Client: The target is a helix-turn-helix transcriptional regulator from Brevundimonas.

Target sequence: MSRQCGEVDQWVGRSVAAIRQQRGLSQTALAKALGLSFQQIQKYEGGQNRLSAGRLFELATVLECEIADFFPRQAPDEAPSPVGAVPLEGRILVQNFGRIHDRAVRRSVAHIVQTLAQT

Starting minibinder: SPDPRVLRRFLALQELARRAVREPDEKRRRAKKFFVLGVLAQLVANPRLQALSDDELERRILRMAREFDRFLDEHGAGDDPQAAYYEFLRRRAQ

Predicted complex (target, then binder):
């Protein structure tokens, strides 16, 4: 029953790749920031190498996210929690919203979020 | 029709949001809504996207949306819209 171990490693790799892309970083740029080779980054993102806790801390720092963002949620069907239910992408929006000085840009972003909230 | 409350550079994404909420299949609807959220997060946090002209940004968003639709057709939306979006991004990086 080692399948869960391999699945988590692959999830972590996918999460690293997605968050890196969301931040506009190439694999080469991420490798430079960590003092690693391009090939090492490819292996981590492909789930071929398990990331140590120290490496995960470095990744979270460079990618400006939390270590928990690399892992699947533990309780997907729990009662709604204002904080625990917000995905990384929502947190990125909140973190960057105050840095959007142009009122029309803020309104556009808010309007799209409002549209997505419709059922 | 264009919404004057949304700037030109966001019109394509607003239209994708409208289409996503009208998607009849629940799993595809959730995946498409998360895709739009993911792209929006990139727009506010990614300087390379912020530097694009409105026309270049529109073309990239629409191309990505077509690719995501094909991904969903080929691999399914599954029960986890975040996982679908992340797997899509991983495959594009190859």
């Amino acid at each position: 029953m080692s399948r869960q171990c391999g699945e988590v490693d692959q999830w972590v790799g996918r999460s690293v790749a997605a968050i890196r892309q969301q931040r506009g970083l190439s694999q080469t740029a991420l490798a430079k920031a960590l003092g690693l080779s391009f090939q090492q980054i490819q292996k981590y993102e492909g789930g071929q190498n398990r990331l140590s806790a120290g490496r995960l801390f470095e990744l979270a720092t460079v990618l400006e996210c939390e270590i928990a963002d690399f892992f699947p949620r533990q309780a997907p069907d729990e009662a709604p929690s204002p904080v625990g239910a917000v995905p990384l992408e929502g947190r990125i929006l909140v973190q960057n919203f105050g840095r959007i000085h142009d009122r029309a840009v803020r309104r556009s972003v808010a309007h799209i979020v409002q549209t997505l909230a419709q059922t | 029709s264009p919404d004057p409350r949304v700037l030109r550079r966001f019109l394509a994404l607003q239209e994708l949001a409208r289409r996503a909420v009208r998607e009849p299949d629940e799993k595809r609807r959730r995946a498409k809504k998360f895709f739009v959220l993911g792209v929006l997060a990139q727009l506010v946090a990614n300087p390379r996207l912020q530097a694009l002209s409105d026309d270049e940004l529109e073309r990239r968003i629409l191309r990505m949306a077509r690719e995501f639709d094909r991904f969903l057709d080929e691999h399914g939306a599954g029960d986890d819209p975040q996982a679908a979006y992340y797997e899509f991004l991983r495959r594009r990086a190859q």

Consultant: All structures and binding effects here are computed predictions, with no measurement behind them.

Client: What does L13M/Y86I do to the binder?

Consultant: It reduces predicted binding. Binder Y86 lies against target S15, A18 and E89 and hydrogen-bonds to E89. Isoleucine, lacking both ring and hydroxyl, only grazes E89. M13 also has less contact with target I112 than leucine does, and the binder shifts position. Losing the tyrosine looks costly, but either change could contribute.

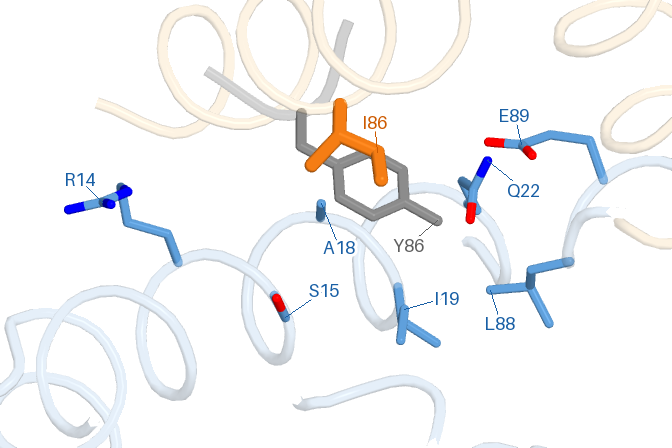
Binder Y86I near target S15, A18 and E89, with the old side chain gray, the new one orange and target residues blue. These views use one predicted model apiece and draw its polar contacts as dashes; the text goes by what most predictions agree on, which may be fewer bonds.

Client: And Q14R/L40A?

Consultant: Predicted binding is greatly reduced, and the binder cannot be placed reliably. In the starting design, Q14 hydrogen-bonds to target T115, while L40 in the second helix meets target L93, V109 and I112. Alanine probably leaves a gap on that hydrophobic surface, and arginine may fit poorly beside it.

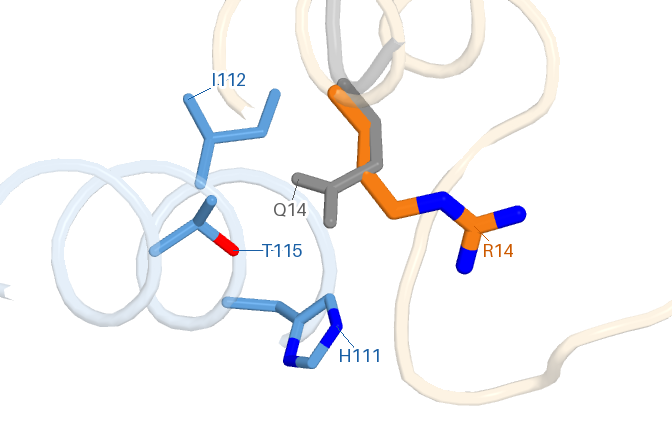
Q14R overlaid on the starting pose, beside target H111, I112 and T115.

Client: How does F10V/V44Q fare?

Consultant: Predicted binding falls sharply, with no dependable pose. Binder F10 ordinarily covers target V105, S108, V109 and I112, and V44 touches target L93, N96 and I100. Shrinking one side chain and making the other long and polar plausibly weakens both hydrophobic contacts.

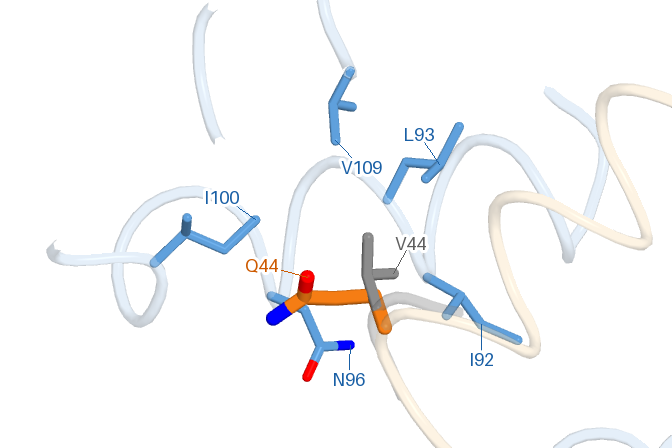
V44Q overlaid on the starting pose, near target L93, N96 and I100.

Client: What about D3Q/F10Q?

Consultant: This candidate also has greatly reduced predicted binding and an uncertain placement. It replaces binder D3, which hydrogen-bonds to target H111, and puts a polar amide where F10 meets mostly greasy side chains. Both candidates lacking F10 fare badly, suggesting the ring matters, though each carries another change.

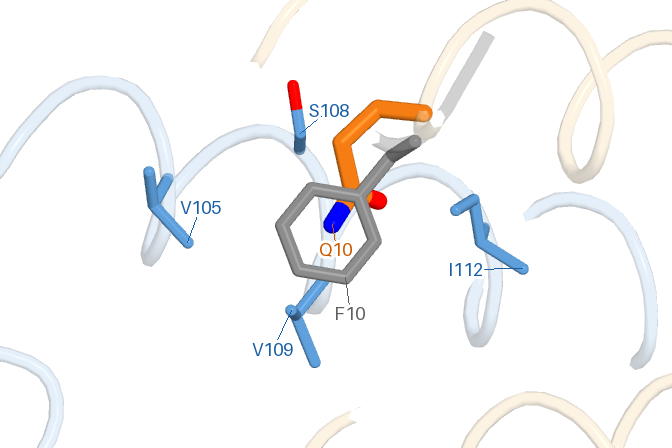
F10Q with target V105, S108, V109 and I112.

Client: What happens with V44T/R90H?

Consultant: Predicted binding is improved, so this becomes the current lead. Threonine is about valine's size but has a hydroxyl, and binder T44 trades contact with target L93 and I100 for hydrogen bonds to N96. In the last helix, H90 stays against target R14 and adds a hydrogen bond to the target's E45 backbone. It may also ease repulsion between the arginines. Either change could supply the gain.

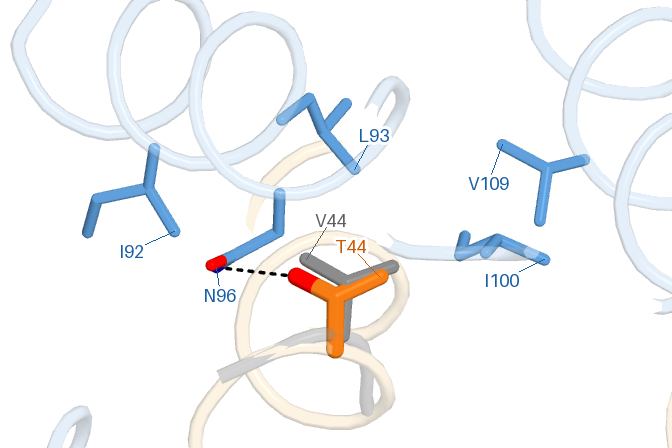
V44T among target L93, N96 and I100.

Client: Next, R48K/D80F?

Consultant: A large reduction in predicted binding follows. Binder R48 only brushes target G24 and S26, and D80 brushes target W11. Neither replacement holds a contact. Elsewhere, binder A41 comes away from target E89, I92 and L93, hinting at a displaced second helix, but the slight original contacts do not explain so large a loss.

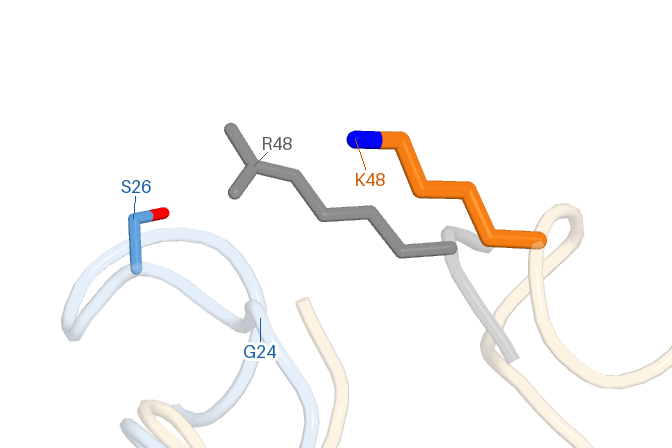
R48K beside target G24 and S26.

Client: What of K33L/N46L/A93N?

Consultant: Predicted binding is reduced. Binder K33 hydrogen-bonds to the target backbone at L116 and Q118, and N46 does so at Q21. The leucines keep contact with target L116 and R23 respectively, but their side chains cannot make those bonds. Binder N93 gains a bond to target Q21, apparently too little to compensate.

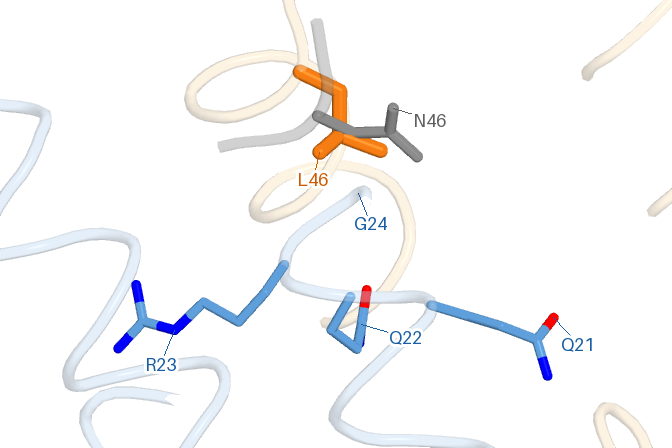
N46L alongside target Q21, Q22, R23 and G24.

Client: And L37Y/L89Q?

Consultant: Here predicted binding is much reduced. Binder Y37 reaches target L93, V113 and L116 in place of E89, but the last helix loosens. Binder L89 rests on target A18 and makes a backbone hydrogen bond with Q21, whereas glutamine hardly reaches Q21. Binder Y86 also loses packing against target I19 and E89. The lost leucine at 89 or an awkwardly placed tyrosine hydroxyl could be responsible.

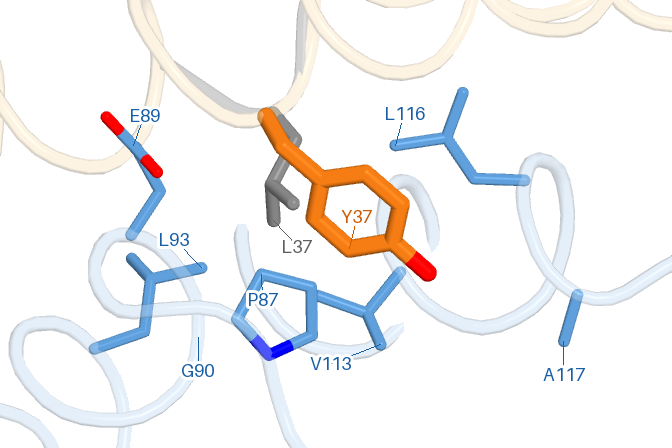
L37Y near target E89, L93, V113 and L116.

Client: How about L7P/Q14N/L37F?

Consultant: These improve predicted binding, and all carry forward into the current lead. Binder F37 keeps the leucine's contact with target E89 and extends to G90, L93 and L116. Meanwhile, P7 retains target A104 but gives up a hydrogen bond to S108, and the shorter N14 loses those to target H111 and T115. The broad nonpolar ring is the likeliest benefit, although its effect is not isolated.

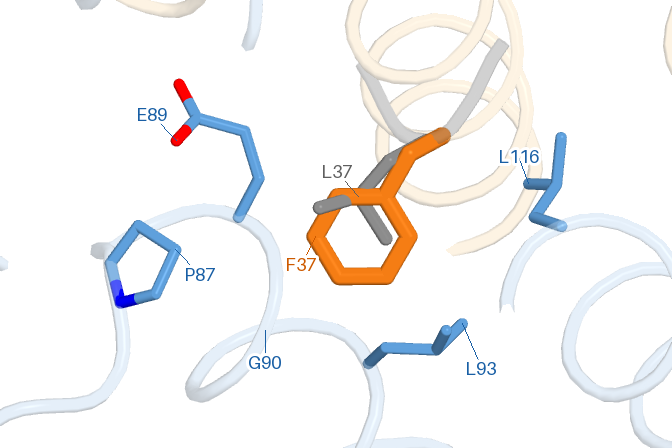
L37F with target E89, G90, L93 and L116.

Client: What comes of D80N/H90R?

Consultant: Predicted binding goes down. Binder position 80 still just skims target W11. Restoring arginine at 90 preserves contact with target R14 and A17 but loses the bond to the E45 backbone. That bond, and the return of a positive charge beside R14, suggest histidine suits this spot better.

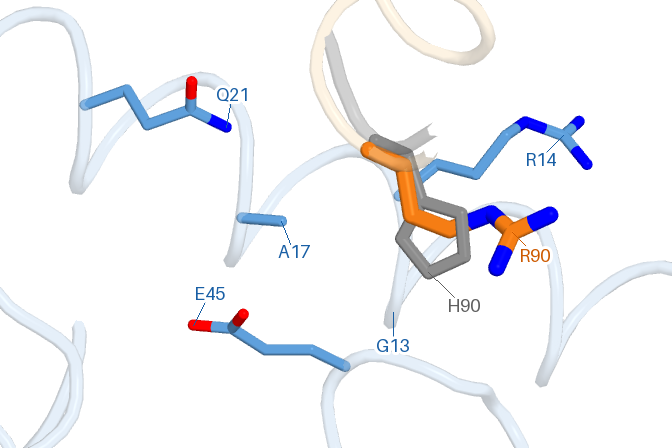
H90R near target R14, A17 and E45.

Client: And P2S/N46D/M64L?

Consultant: The reduction in predicted binding is large. Binder positions 2 and 64 have no lasting target contact before or after. N46 donates a hydrogen bond to the target's Q21 backbone and touches Q22 and R23, while aspartate lacks the donor group and touches G24 instead. Binder Q42 picks up a bond to that backbone, but F37 loses target L116 and Q82 its bond to target E89. N46D may drive this rearrangement, though M64L could disturb the fold.

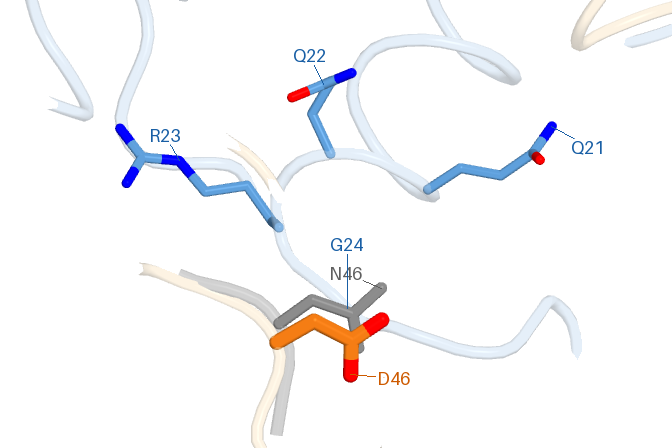
N46D beside target Q21, Q22, R23 and G24.

Client: What does L13I/H90Y give?

Consultant: Reduced predicted binding. Binder I13 sits more closely on target I112, and Y90 touches target R14, E45 and G46. Yet contact with target A17 and the bond to the E45 backbone disappear, as the latter also does with arginine. Histidine's compact hydrogen-bonding ring may matter more than extra bulk.

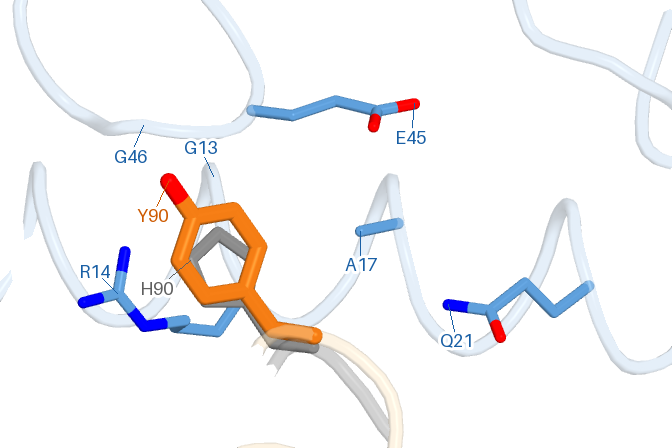
H90Y among target R14, A17, E45 and G46.

Client: How does R29H/A93N turn out?

Consultant: Predicted binding is again reduced. Binder position 29 loses a faint contact with target T119, while N93 hydrogen-bonds to target R20, where alanine merely grazes Q21. The contacts offer no clear explanation. Both candidates with A93N gain a bond yet lose ground, perhaps because asparagine favors a helix less than alanine does.

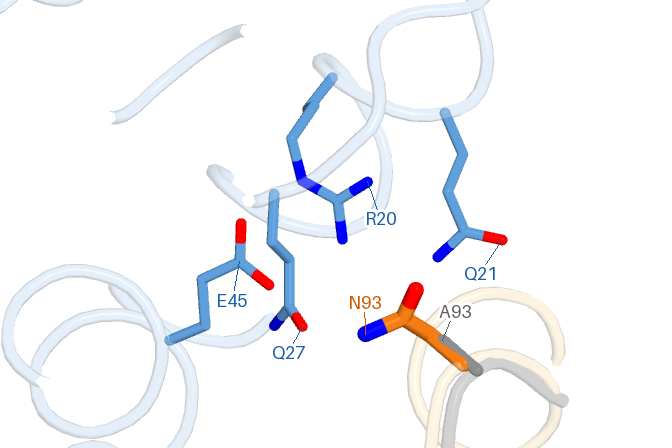
A93N near target R20 and Q21.

Client: What about R18H/Q82F?

Consultant: It greatly reduces predicted binding. Binder H18 makes closer contact with target T115, but F82 exchanges glutamine's hydrogen bond to target E89 for packing on R73 and P87. Binder F34 loses its own contact with P87, and binder E87 its packing on target R14. The new ring may crowd its neighbors while depriving the target's carboxylate of a partner.

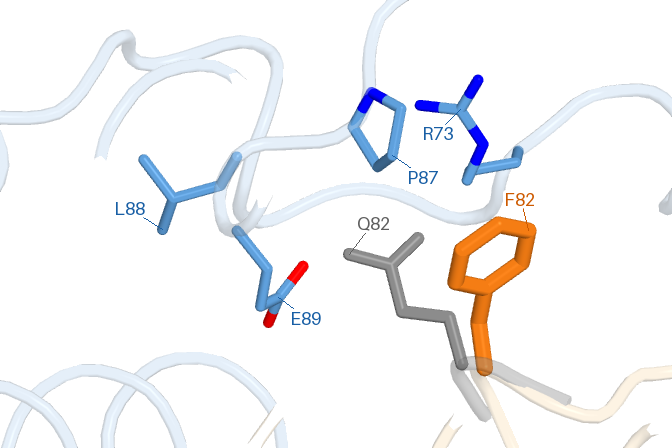
Q82F with target R73, P87 and E89.

Client: And D3V/T44F?

Consultant: Predicted binding improves, making this the current lead. Binder position 3 has no stable target contact with either residue. F44 gives up threonine's hydrogen bonds to target N96 but spreads across L93, N96, I100 and V109, and neighboring binder A45 now meets target R23 and I92. Filling this largely hydrophobic site probably outweighs the lost bonds, though D3V could contribute indirectly.

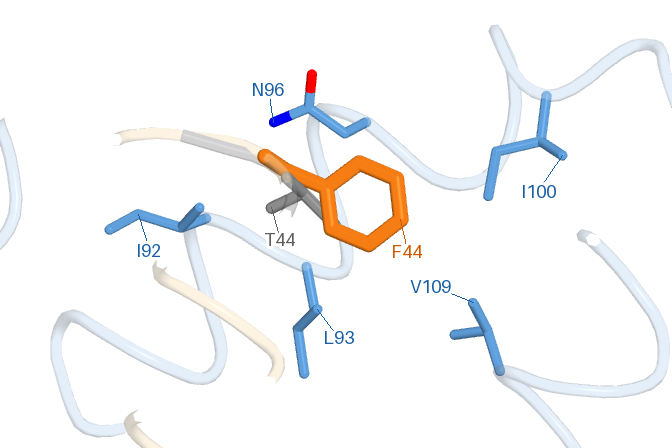
T44F among target L93, N96, I100 and V109.

Client: What happens with L13Q/R48E/Q82F?

Consultant: Predicted binding drops steeply. Binder position 13 still only brushes target I112. R48 hydrogen-bonds to the target's G24 backbone in the current lead, which glutamate's side chain cannot do. F82 lies against target W11 and R73, again without the bond to E89, and again binder F34 loses target P87. Binder L40 also leaves target V109. The repetition casts suspicion on Q82F without proving it.

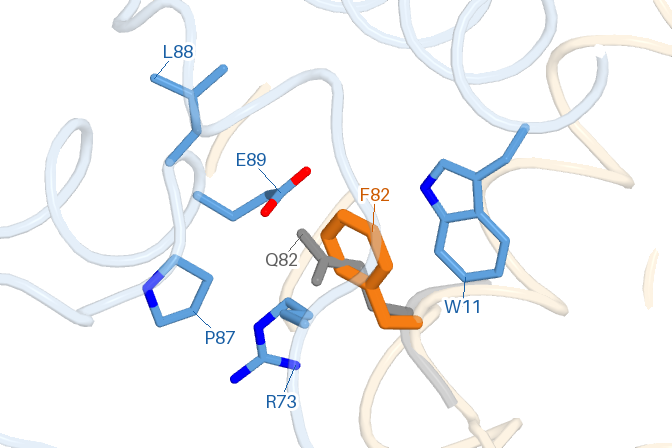
Q82F near target W11, R73, P87 and E89.

Client: Which design is best overall?

Consultant: The current lead, whose predicted binding is greatly improved over the start, with a confidently modelled interface. Relative to the start, it carries D3V/L7P/Q14N/L37F/V44F/R90H.

Final sequence: SPVPRVPRRFLALNELARRAVREPDEKRRRAKKFFVFGVLAQLFANPRLQALSDDELERRILRMAREFDRFLDEHGAGDDPQAAYYEFLHRRAQ

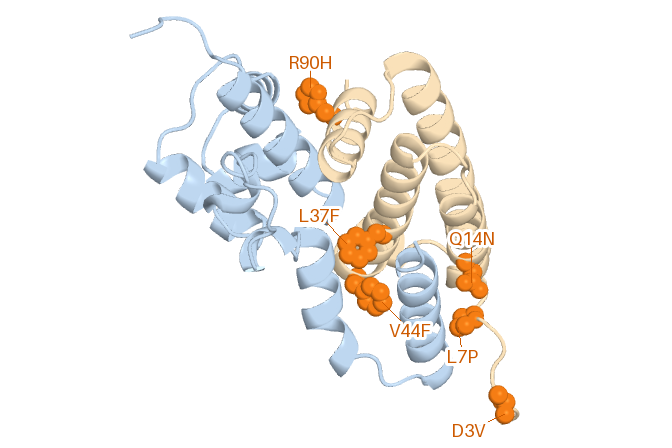
The final complex, with the target pale blue, the binder pale orange and side chains differing from the start as orange spheres.

Client: So what does this target want from a binder?

Consultant: The predictions favor large nonpolar side chains at binder positions 10, 37, 40 and 44, covering the target surface around L93, I100, V105, V109, I112 and L116. Phenylalanine suits 10, 37 and 44, and leucine suits 40. On the target's other patch, they favor binder Y86 and L89 against target A18, with binder H90 beside target R14 and E87 forming a salt bridge to it.

They also favor well-placed hydrogen-bond donors: binder K33, N46, R48 and H90 for the target backbone, and Q82 and Y86 for target E89. They argue against shrinking F10 or L40, putting acids at 46 or 48, or placing a bulky ring at 82. Since every candidate combines changes, these preferences for individual positions remain inferences.